The surface this antibody covered ran across two helical stretches, a short strand and a proline-rich loop, with charged side chains scattered among hydrophobic ones. It belonged to Sde_1339, a YcgL domain-containing protein from Gammaproteobacteria, and the binder was an Fv, a pair of heavy and light variable domains. All the structures and binding outcomes here were predicted by computation, not measured.

The target sequence was: MIVDIYRSAKKEGMYLYVPRNKALDELPEPLMKQFGRADHSMVLVLTPEKKLARASVEKVIESIENQGFYLQMPPPPESYMNEIPNDKMPR

The starting antibody was: VH: EVKLLESGPGLVAPSESLSITCTISGFSLTDYGVSWIRQPPGKGLEWLGVIYEDGIKLFNSLFKSRLSITRDNSKSQVFLEMDSLQTDDTAMYYCAKIGSENTPDYWGQGTSVTVSS VL: EIVMTQSPKFMSTSIGDRVNITCKATQNVDTSLTWYQQKPGQSPQALIFLAEIRFTGVPARFTGSGSGTDFTLTINNVKSEDLADYFCLQVDDYPFTFGSGTKLEIK

This is the structural model for those sequences.
Amino acid sequence: MIVDIYRSAKKEGMYLYVPRNKALDELPEPLMKQFGRADHSMVLVLTPEKKLARASVEKVIESIENQGFYLQMPPPPESYMNEIPNDKMPR
Amino acid sequence: EVKLLESGPGLVAPSESLSITCTISGFSLTDYGVSWIRQPPGKGLEWLGVIYEDGIKLFNSLFKSRLSITRDNSKSQVFLEMDSLQTDDTAMYYCAKIGSENTPDYWGQGTSVTVSS
Amino acid sequence: EIVMTQSPKFMSTSIGDRVNITCKATQNVDTSLTWYQQKPGQSPQALIFLAEIRFTGVPARFTGSGSGTDFTLTINNVKSEDLADYFCLQVDDYPFTFGSGTKLEIK
């Protein structure tokens, strides 16, 4: 499967994976409203062996097959990603 | 077919700890995260926290000091631990698969937890 | 945290009617809003994500609209099986928060 990967100009860390043959104007309006201006980042060949930094290839392929795209959400903000003391004893 | 099933103790005495197991099938924990949500009787839903497929954990700040979420990917299980239970922790507890856009898409049937002496 | 307020709290309607349920956020959540249906004695079922996109298998008579802070779930041609509680959920900012809920009764 060949995909185009776009970076959101609006939301740092948000990426959109679209099948190579699908134009952005074929995507749902509420998706593009969330994503904003899409800056093309790269073309990628997805194979089951491919390792992605922040997603499983299986999840990406399933989303594209079911919805026609995969929206990679930004990582949680550092201010919310916790310094929670894990005070619970191992079980 | 995506399925989640919660298993918990049913009844817990005040000040004790809660342990709930979510057993999943139809997807892998390395592909999708799991969230914990509860519903007190006759009330709305409360998001408790999540463990994402990459192992990142997040907790609702209202419960943060009392919660632990862990998983065993080889057994297809996610675990919720909650300390220092009080009667207002009485609720139906759910686990849910995290789908597209971080949205819970498939929910378990829930397990009822009553906190009473 | 983002507070999600739903209205109405209760609605009684007839089969065949059109129903609007609203959800209001205390701050902009763009289109990061999910709608759920919870039938009596059941767990929630996902209806709509990204404010307007139906999950697979959800009937077309359920539609979502809105962005930012104001969102609407519309149920067209209400059927007896639509008797349920309805909840919104924002997934824009942590902690994720559910709306207060709307109970729909069928006459």

Numbering ran sequentially along each chain, without an antibody numbering scheme. Take any residue marked heavy or light as the binder's, and any other as the target's. Each step made one or two changes to the reference, the best design so far, and only a design that scored above it took its place.

We began with light I53T, which scored below the starting design. In CDR-L2, the isoleucine had rested against P28 and P30, whereas threonine only grazed P28. Proline rings offer a nonpolar surface, and the smaller, more polar side chain probably covered it less well.

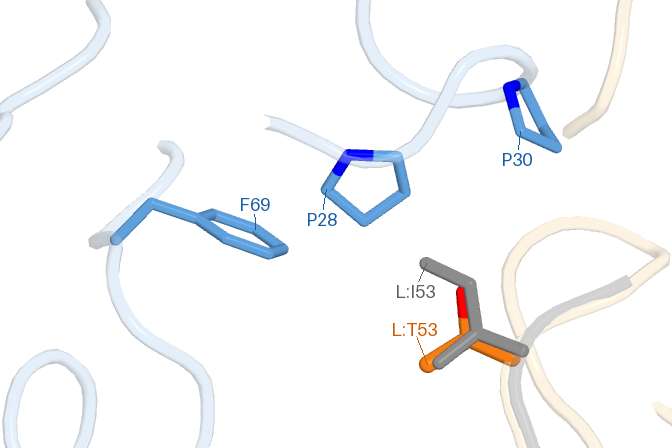
Light I53T near P28, P30 and F69, with the old side chain in gray, the new one in orange and target residues in blue. The close-ups each come from a single predicted structure, whose polar contacts are dashed; the text counts only contacts that most of the models share.

Heavy N102A, in CDR-H3, also came in below the reference. Asparagine had lain against M73, which alanine hardly reached, and elsewhere light P95 lost its contact with Y80. Even a polar side chain can supply useful packing, and that seemed to be what was given up.

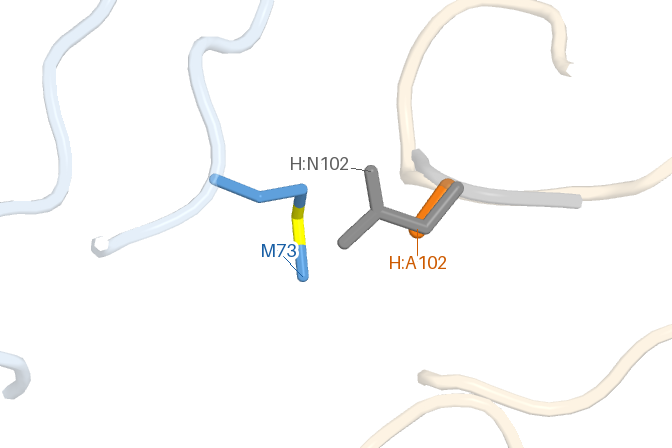
Heavy N102A beside M73.

Next came heavy Y32F + light T31S, and the pair scored below the reference. In CDR-H1, phenylalanine lay against E58, K59 and E62, but lacked the hydroxyl for tyrosine's hydrogen bond to E62. In CDR-L1, serine kept a backbone hydrogen bond to Q34 while losing threonine's bond to the P30 backbone and its packing against P30 and K33. Heavy K97 gained a salt bridge to E62, though the acidic heavy D105 also drew near that glutamate. Either change could have carried the cost.

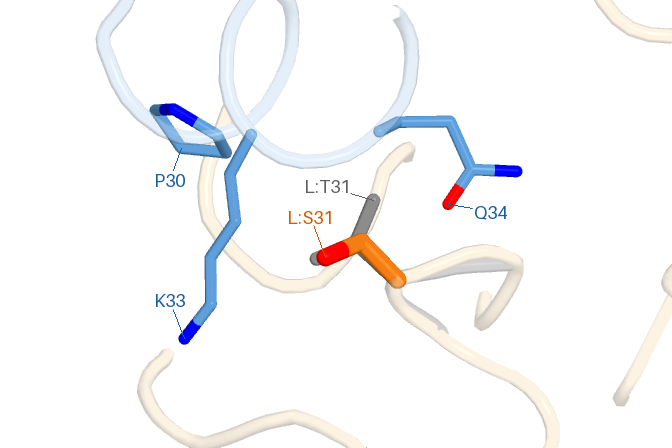
Light T31S with P30, K33 and Q34.

With light Y94N, in CDR-L3, the design fell far below the reference. The tyrosine ring had sat against P76 and Y80, natural partners for an aromatic group. The variant could not be placed reliably on the target, so there were no new contacts to inspect, but the ring may have helped anchor the antibody on this loop.

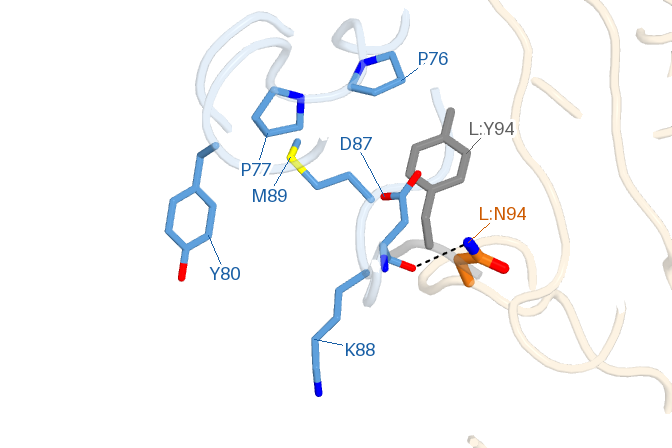
Light Y94N with P76, P77 and Y80 among the target residues drawn.

Heavy E53I + light S32I scored below the reference. In CDR-H2, a salt bridge to K59 gave way to packing against A55 and S56. In CDR-L1, a hydrogen bond to Q34 gave way to packing against Q34 and M73, and neighbouring light T31 lost its hold on P30. The added nonpolar contact apparently did not repay those losses, though the two changes could not be judged separately.

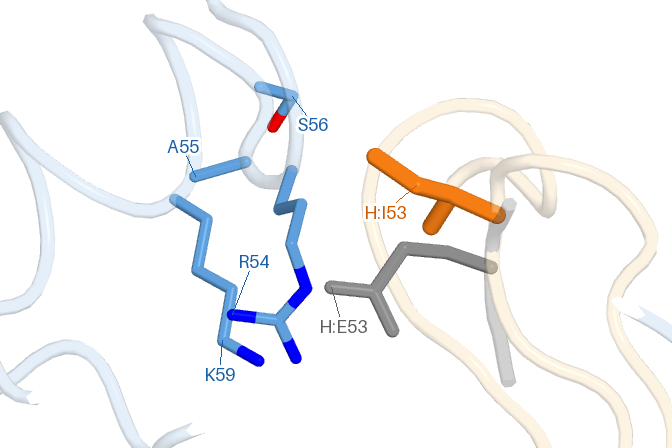
Heavy E53I near R54, A55, S56 and K59.

Light L50F, in CDR-L2, landed below the reference. Phenylalanine preserved leucine's contact with L31 and reached L71 too, while heavy D31 gained a backbone hydrogen bond to K59 and heavy Y52 met P76. These contacts did not explain the drop. Notice that touching more of the target was no guarantee of better predicted binding.

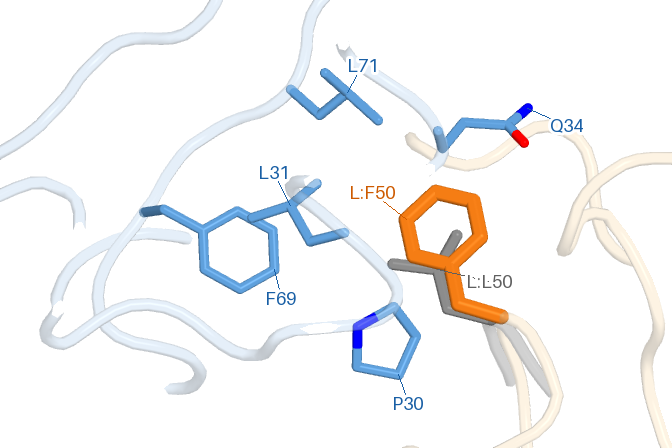
Light L50F among P30, L31, Q34, F69 and L71.

Then came heavy E53K, which scored far below the reference. The glutamate had formed a salt bridge with K59, and with lysine there, no dependable arrangement of the complex emerged. Repulsion from K59 was a plausible cause. That reading also fitted the milder setback in the step where a neutral isoleucine had removed the bridge.

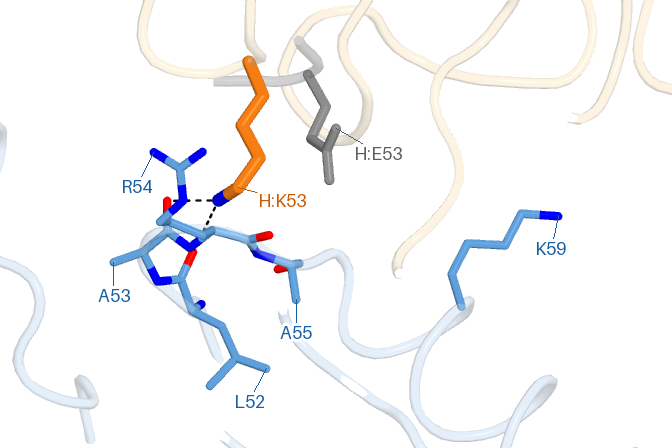
Heavy E53K with A53, R54, A55 and K59 of the target.

Light D30E + light E52P likewise ended far below the reference. The CDR-L1 aspartate had made salt bridges with K10 and K11, and the CDR-L2 glutamate had leaned on P30. The new complex was too uncertain to interpret. A longer acid might have fitted the lysines poorly, or proline might have distorted its loop, and this step could not distinguish the two.

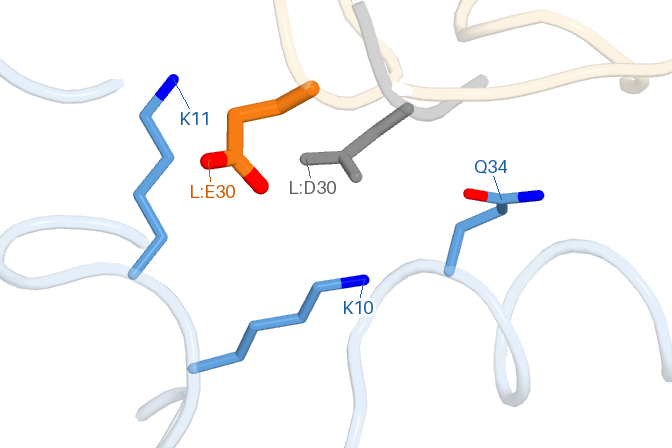
Light D30E near K10, K11 and Q34.

Heavy D31N, in CDR-H1, scored above the reference. Aspartate had hydrogen-bonded to S56, but its negative charge sat close to that of E58. Asparagine, nearly the same shape but neutral and able to donate hydrogen bonds, bonded to both S56 and E58. Elsewhere, heavy I56 met P76 and heavy E101 bonded to Q34. The likely benefit was turning a repulsion into an attraction, and this design became the reference.

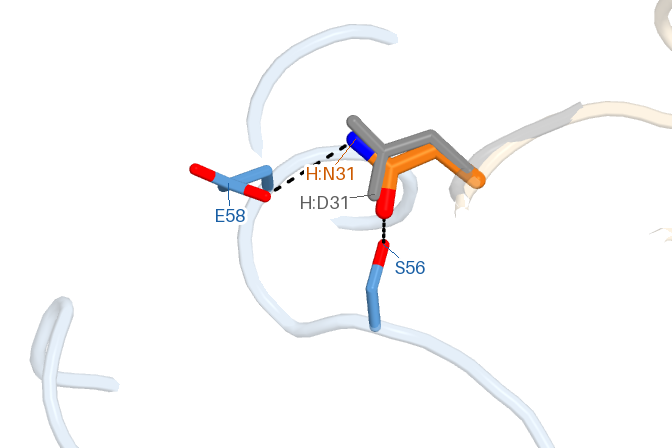
Heavy D31N beside S56 and E58.

On that background, heavy L58F + light S32A came out above the reference. In CDR-H2, leucine had touched P76 and Y80, while phenylalanine settled against P76. In CDR-L1, alanine gave up serine's side-chain hydrogen bond to Q34 and bonded to it through the backbone. The antibody also shifted on the target: light D30 and light T31 made new contacts with Q34, and heavy E101 switched its hydrogen bond from Q34 to Q67 and left M73. The gain may have come from this reseating, but neither change could be credited alone. Both were carried forward.

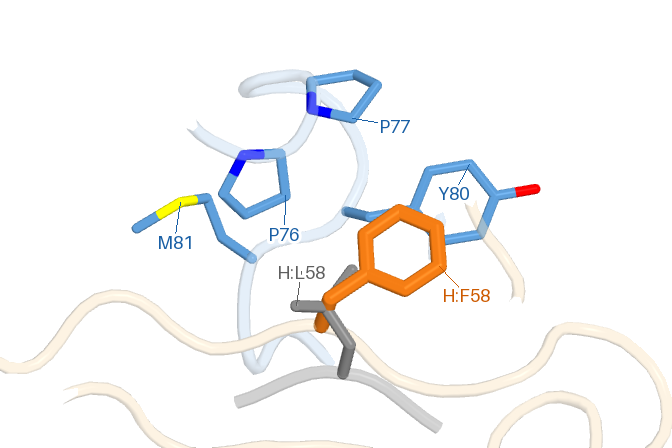
Heavy L58F with P76, P77, Y80 and M81.

Heavy N31R + heavy Y32R scored far below the new reference. The arginines formed salt bridges with E58 and E62, in place of hydrogen bonds to S56, E58 and E62. Farther away, heavy E101 lost its bond to Q67 and light T31 its bonds to Q34. Perhaps accommodating two long, charged side chains in CDR-H1 disturbed the rest of the interface, however well their charges matched the helix.

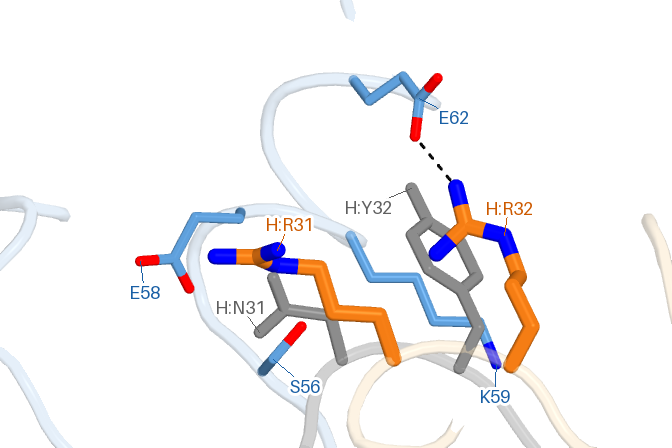
Heavy N31R + heavy Y32R with S56, E58, K59 and E62.

For heavy K57T + light T31H, the result was below the reference. The CDR-H2 lysine had only brushed P76 and Y80, and threonine made no lasting contact. On the light chain, histidine still lay against P30, K33 and Q34, but threonine's side-chain hydrogen bonds to Q34 and the P30 backbone were gone. Light D30 and light D92 also let go of Q34. That made the light change the likelier cause, although it was not tested alone.

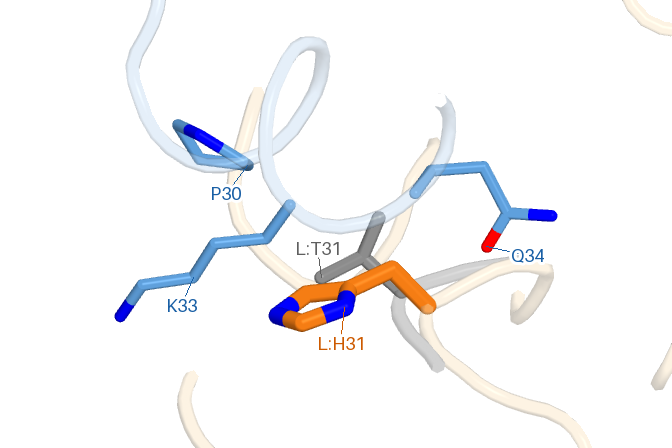
Light T31H beside P30, K33 and Q34.

Heavy Y52D + heavy E101I scored about level with the reference. In CDR-H2, aspartate touched P76 as tyrosine had. In CDR-H3, isoleucine lost the hydrogen bond to Q67, kept the contact with L71 and added Q34 and M73, as the antibody moved on the surface. Gains and losses may have cancelled, and neither change was kept.

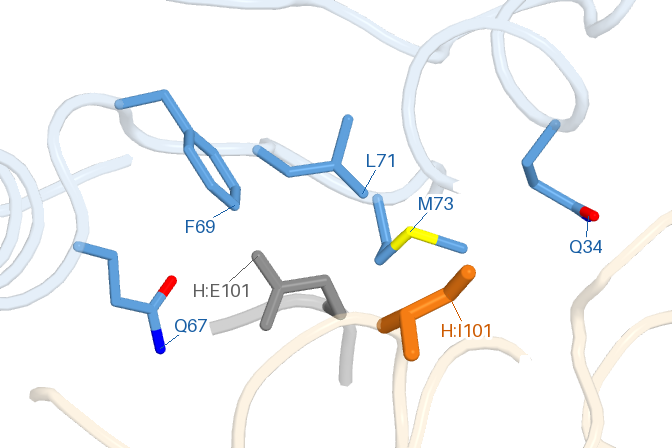
Heavy E101I among Q34, Q67, F69, L71 and M73.

Heavy S100N, also in CDR-H3, roughly tied with the reference. Serine had hydrogen-bonded to Q67, while asparagine bonded to S63 and rested against Q67. A salt bridge appeared between heavy D54 and the target's R54 as well, with no clear net benefit. It looked like an even exchange of polar partners, and the serine stayed.

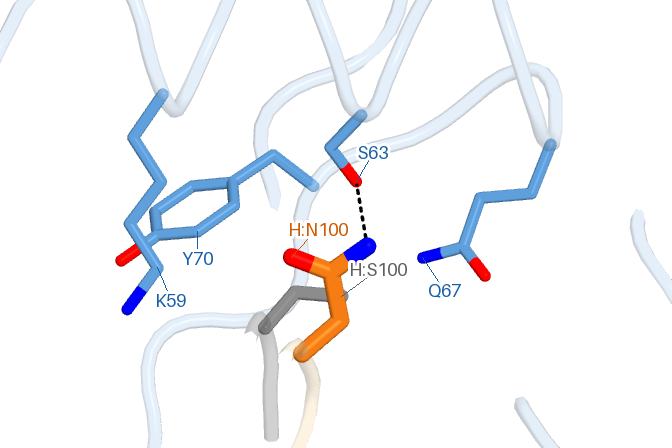
Heavy S100N near K59, S63, Q67 and Y70.

Heavy D54Y + heavy G99A scored above the reference. The CDR-H2 aspartate had scarcely reached R54, whereas tyrosine lay against it, as aromatic rings often do with arginine. In CDR-H3, glycine had skimmed K59, and alanine had no persistent target contact. Elsewhere, heavy I56 met M81, light D30 packed against K10, and light Y94 regained P77. Tyrosine offered the more visible explanation, but alanine might have steadied its loop, so the credit belonged to the pair. Both were kept.

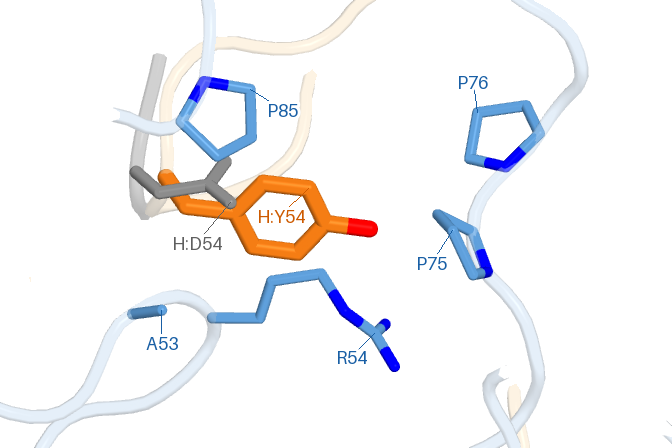
Heavy D54Y with the target's A53, R54, P75, P76 and P85.

Heavy I98F + heavy N102R, both in CDR-H3, fell below that reference. Isoleucine had made marginal contact with K59, and phenylalanine found no stable partner on the target. Arginine retained the packing against M73 and added a hydrogen bond to the P74 backbone, while light D30 lost its packing against K10. The contacts gave no clear reason for the decline.

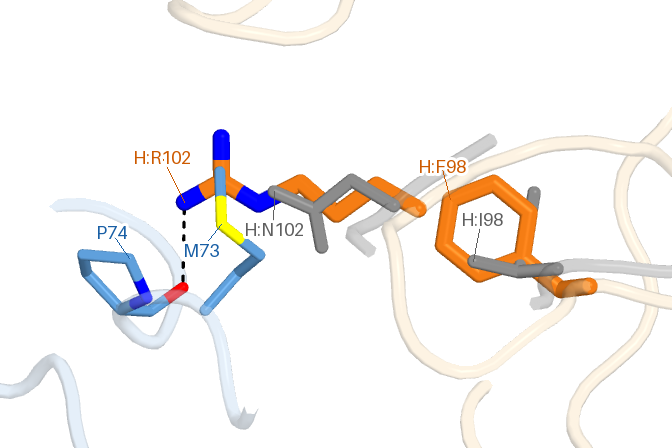
Heavy I98F + heavy N102R with M73 and P74.

The best design overall therefore carried heavy D31N + heavy D54Y + heavy L58F + heavy G99A + light S32A. It scored far above the start, and its interface was predicted with confidence.

Its sequence was: VH: EVKLLESGPGLVAPSESLSITCTISGFSLTNYGVSWIRQPPGKGLEWLGVIYEYGIKFFNSLFKSRLSITRDNSKSQVFLEMDSLQTDDTAMYYCAKIASENTPDYWGQGTSVTVSS VL: EIVMTQSPKFMSTSIGDRVNITCKATQNVDTALTWYQQKPGQSPQALIFLAEIRFTGVPARFTGSGSGTDFTLTINNVKSEDLADYFCLQVDDYPFTFGSGTKLEIK

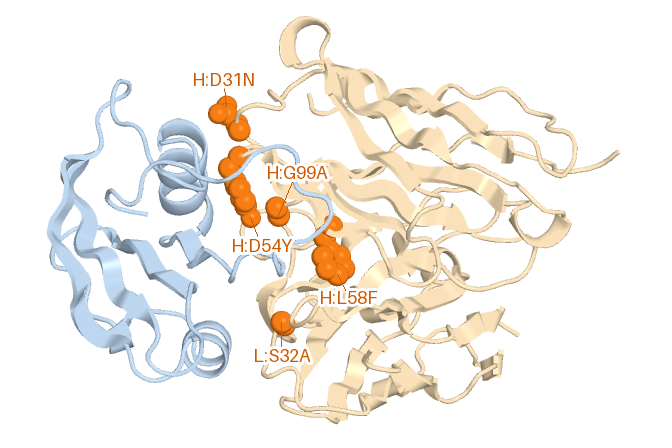
The whole final complex, with the target in pale blue, the binder in pale orange and the side chains that differ from the start as orange spheres.

So what did this target want from a binder? Along the helix bearing E58, K59 and E62, the predictions favored a neutral hydrogen-bonding group at heavy N31, an acid at heavy E53 facing K59 and, on evidence from paired changes, the hydroxyl-bearing ring of heavy Y32. Over the nonpolar patches, they favored an aromatic ring at light Y94 against P76 and P77, aliphatic side chains at light I53 and light L50 against P28, P30 and L31, and a medium-sized side chain at heavy N102 that reached M73.

Other preferences rested on paired changes and were less certain: a short acid at light D30 for K10 and K11, light T31 to hydrogen-bond with P30 and Q34, a small light A32 beside it, aromatic rings at heavy Y54 and heavy F58, and alanine at heavy position 99. Heavy positions 52, 100 and 101 tolerated the alternatives tried.

The predictions argued against shrinking the side chains that covered the prolines at light positions 53 and 94, placing a positive charge opposite K59, enlarging light L50 to a ring, or putting neighbouring arginines into CDR-H1. They favored designs that eased a local mismatch while preserving the hydrogen bonds to P30 and Q34, and extra contacts alone were not enough.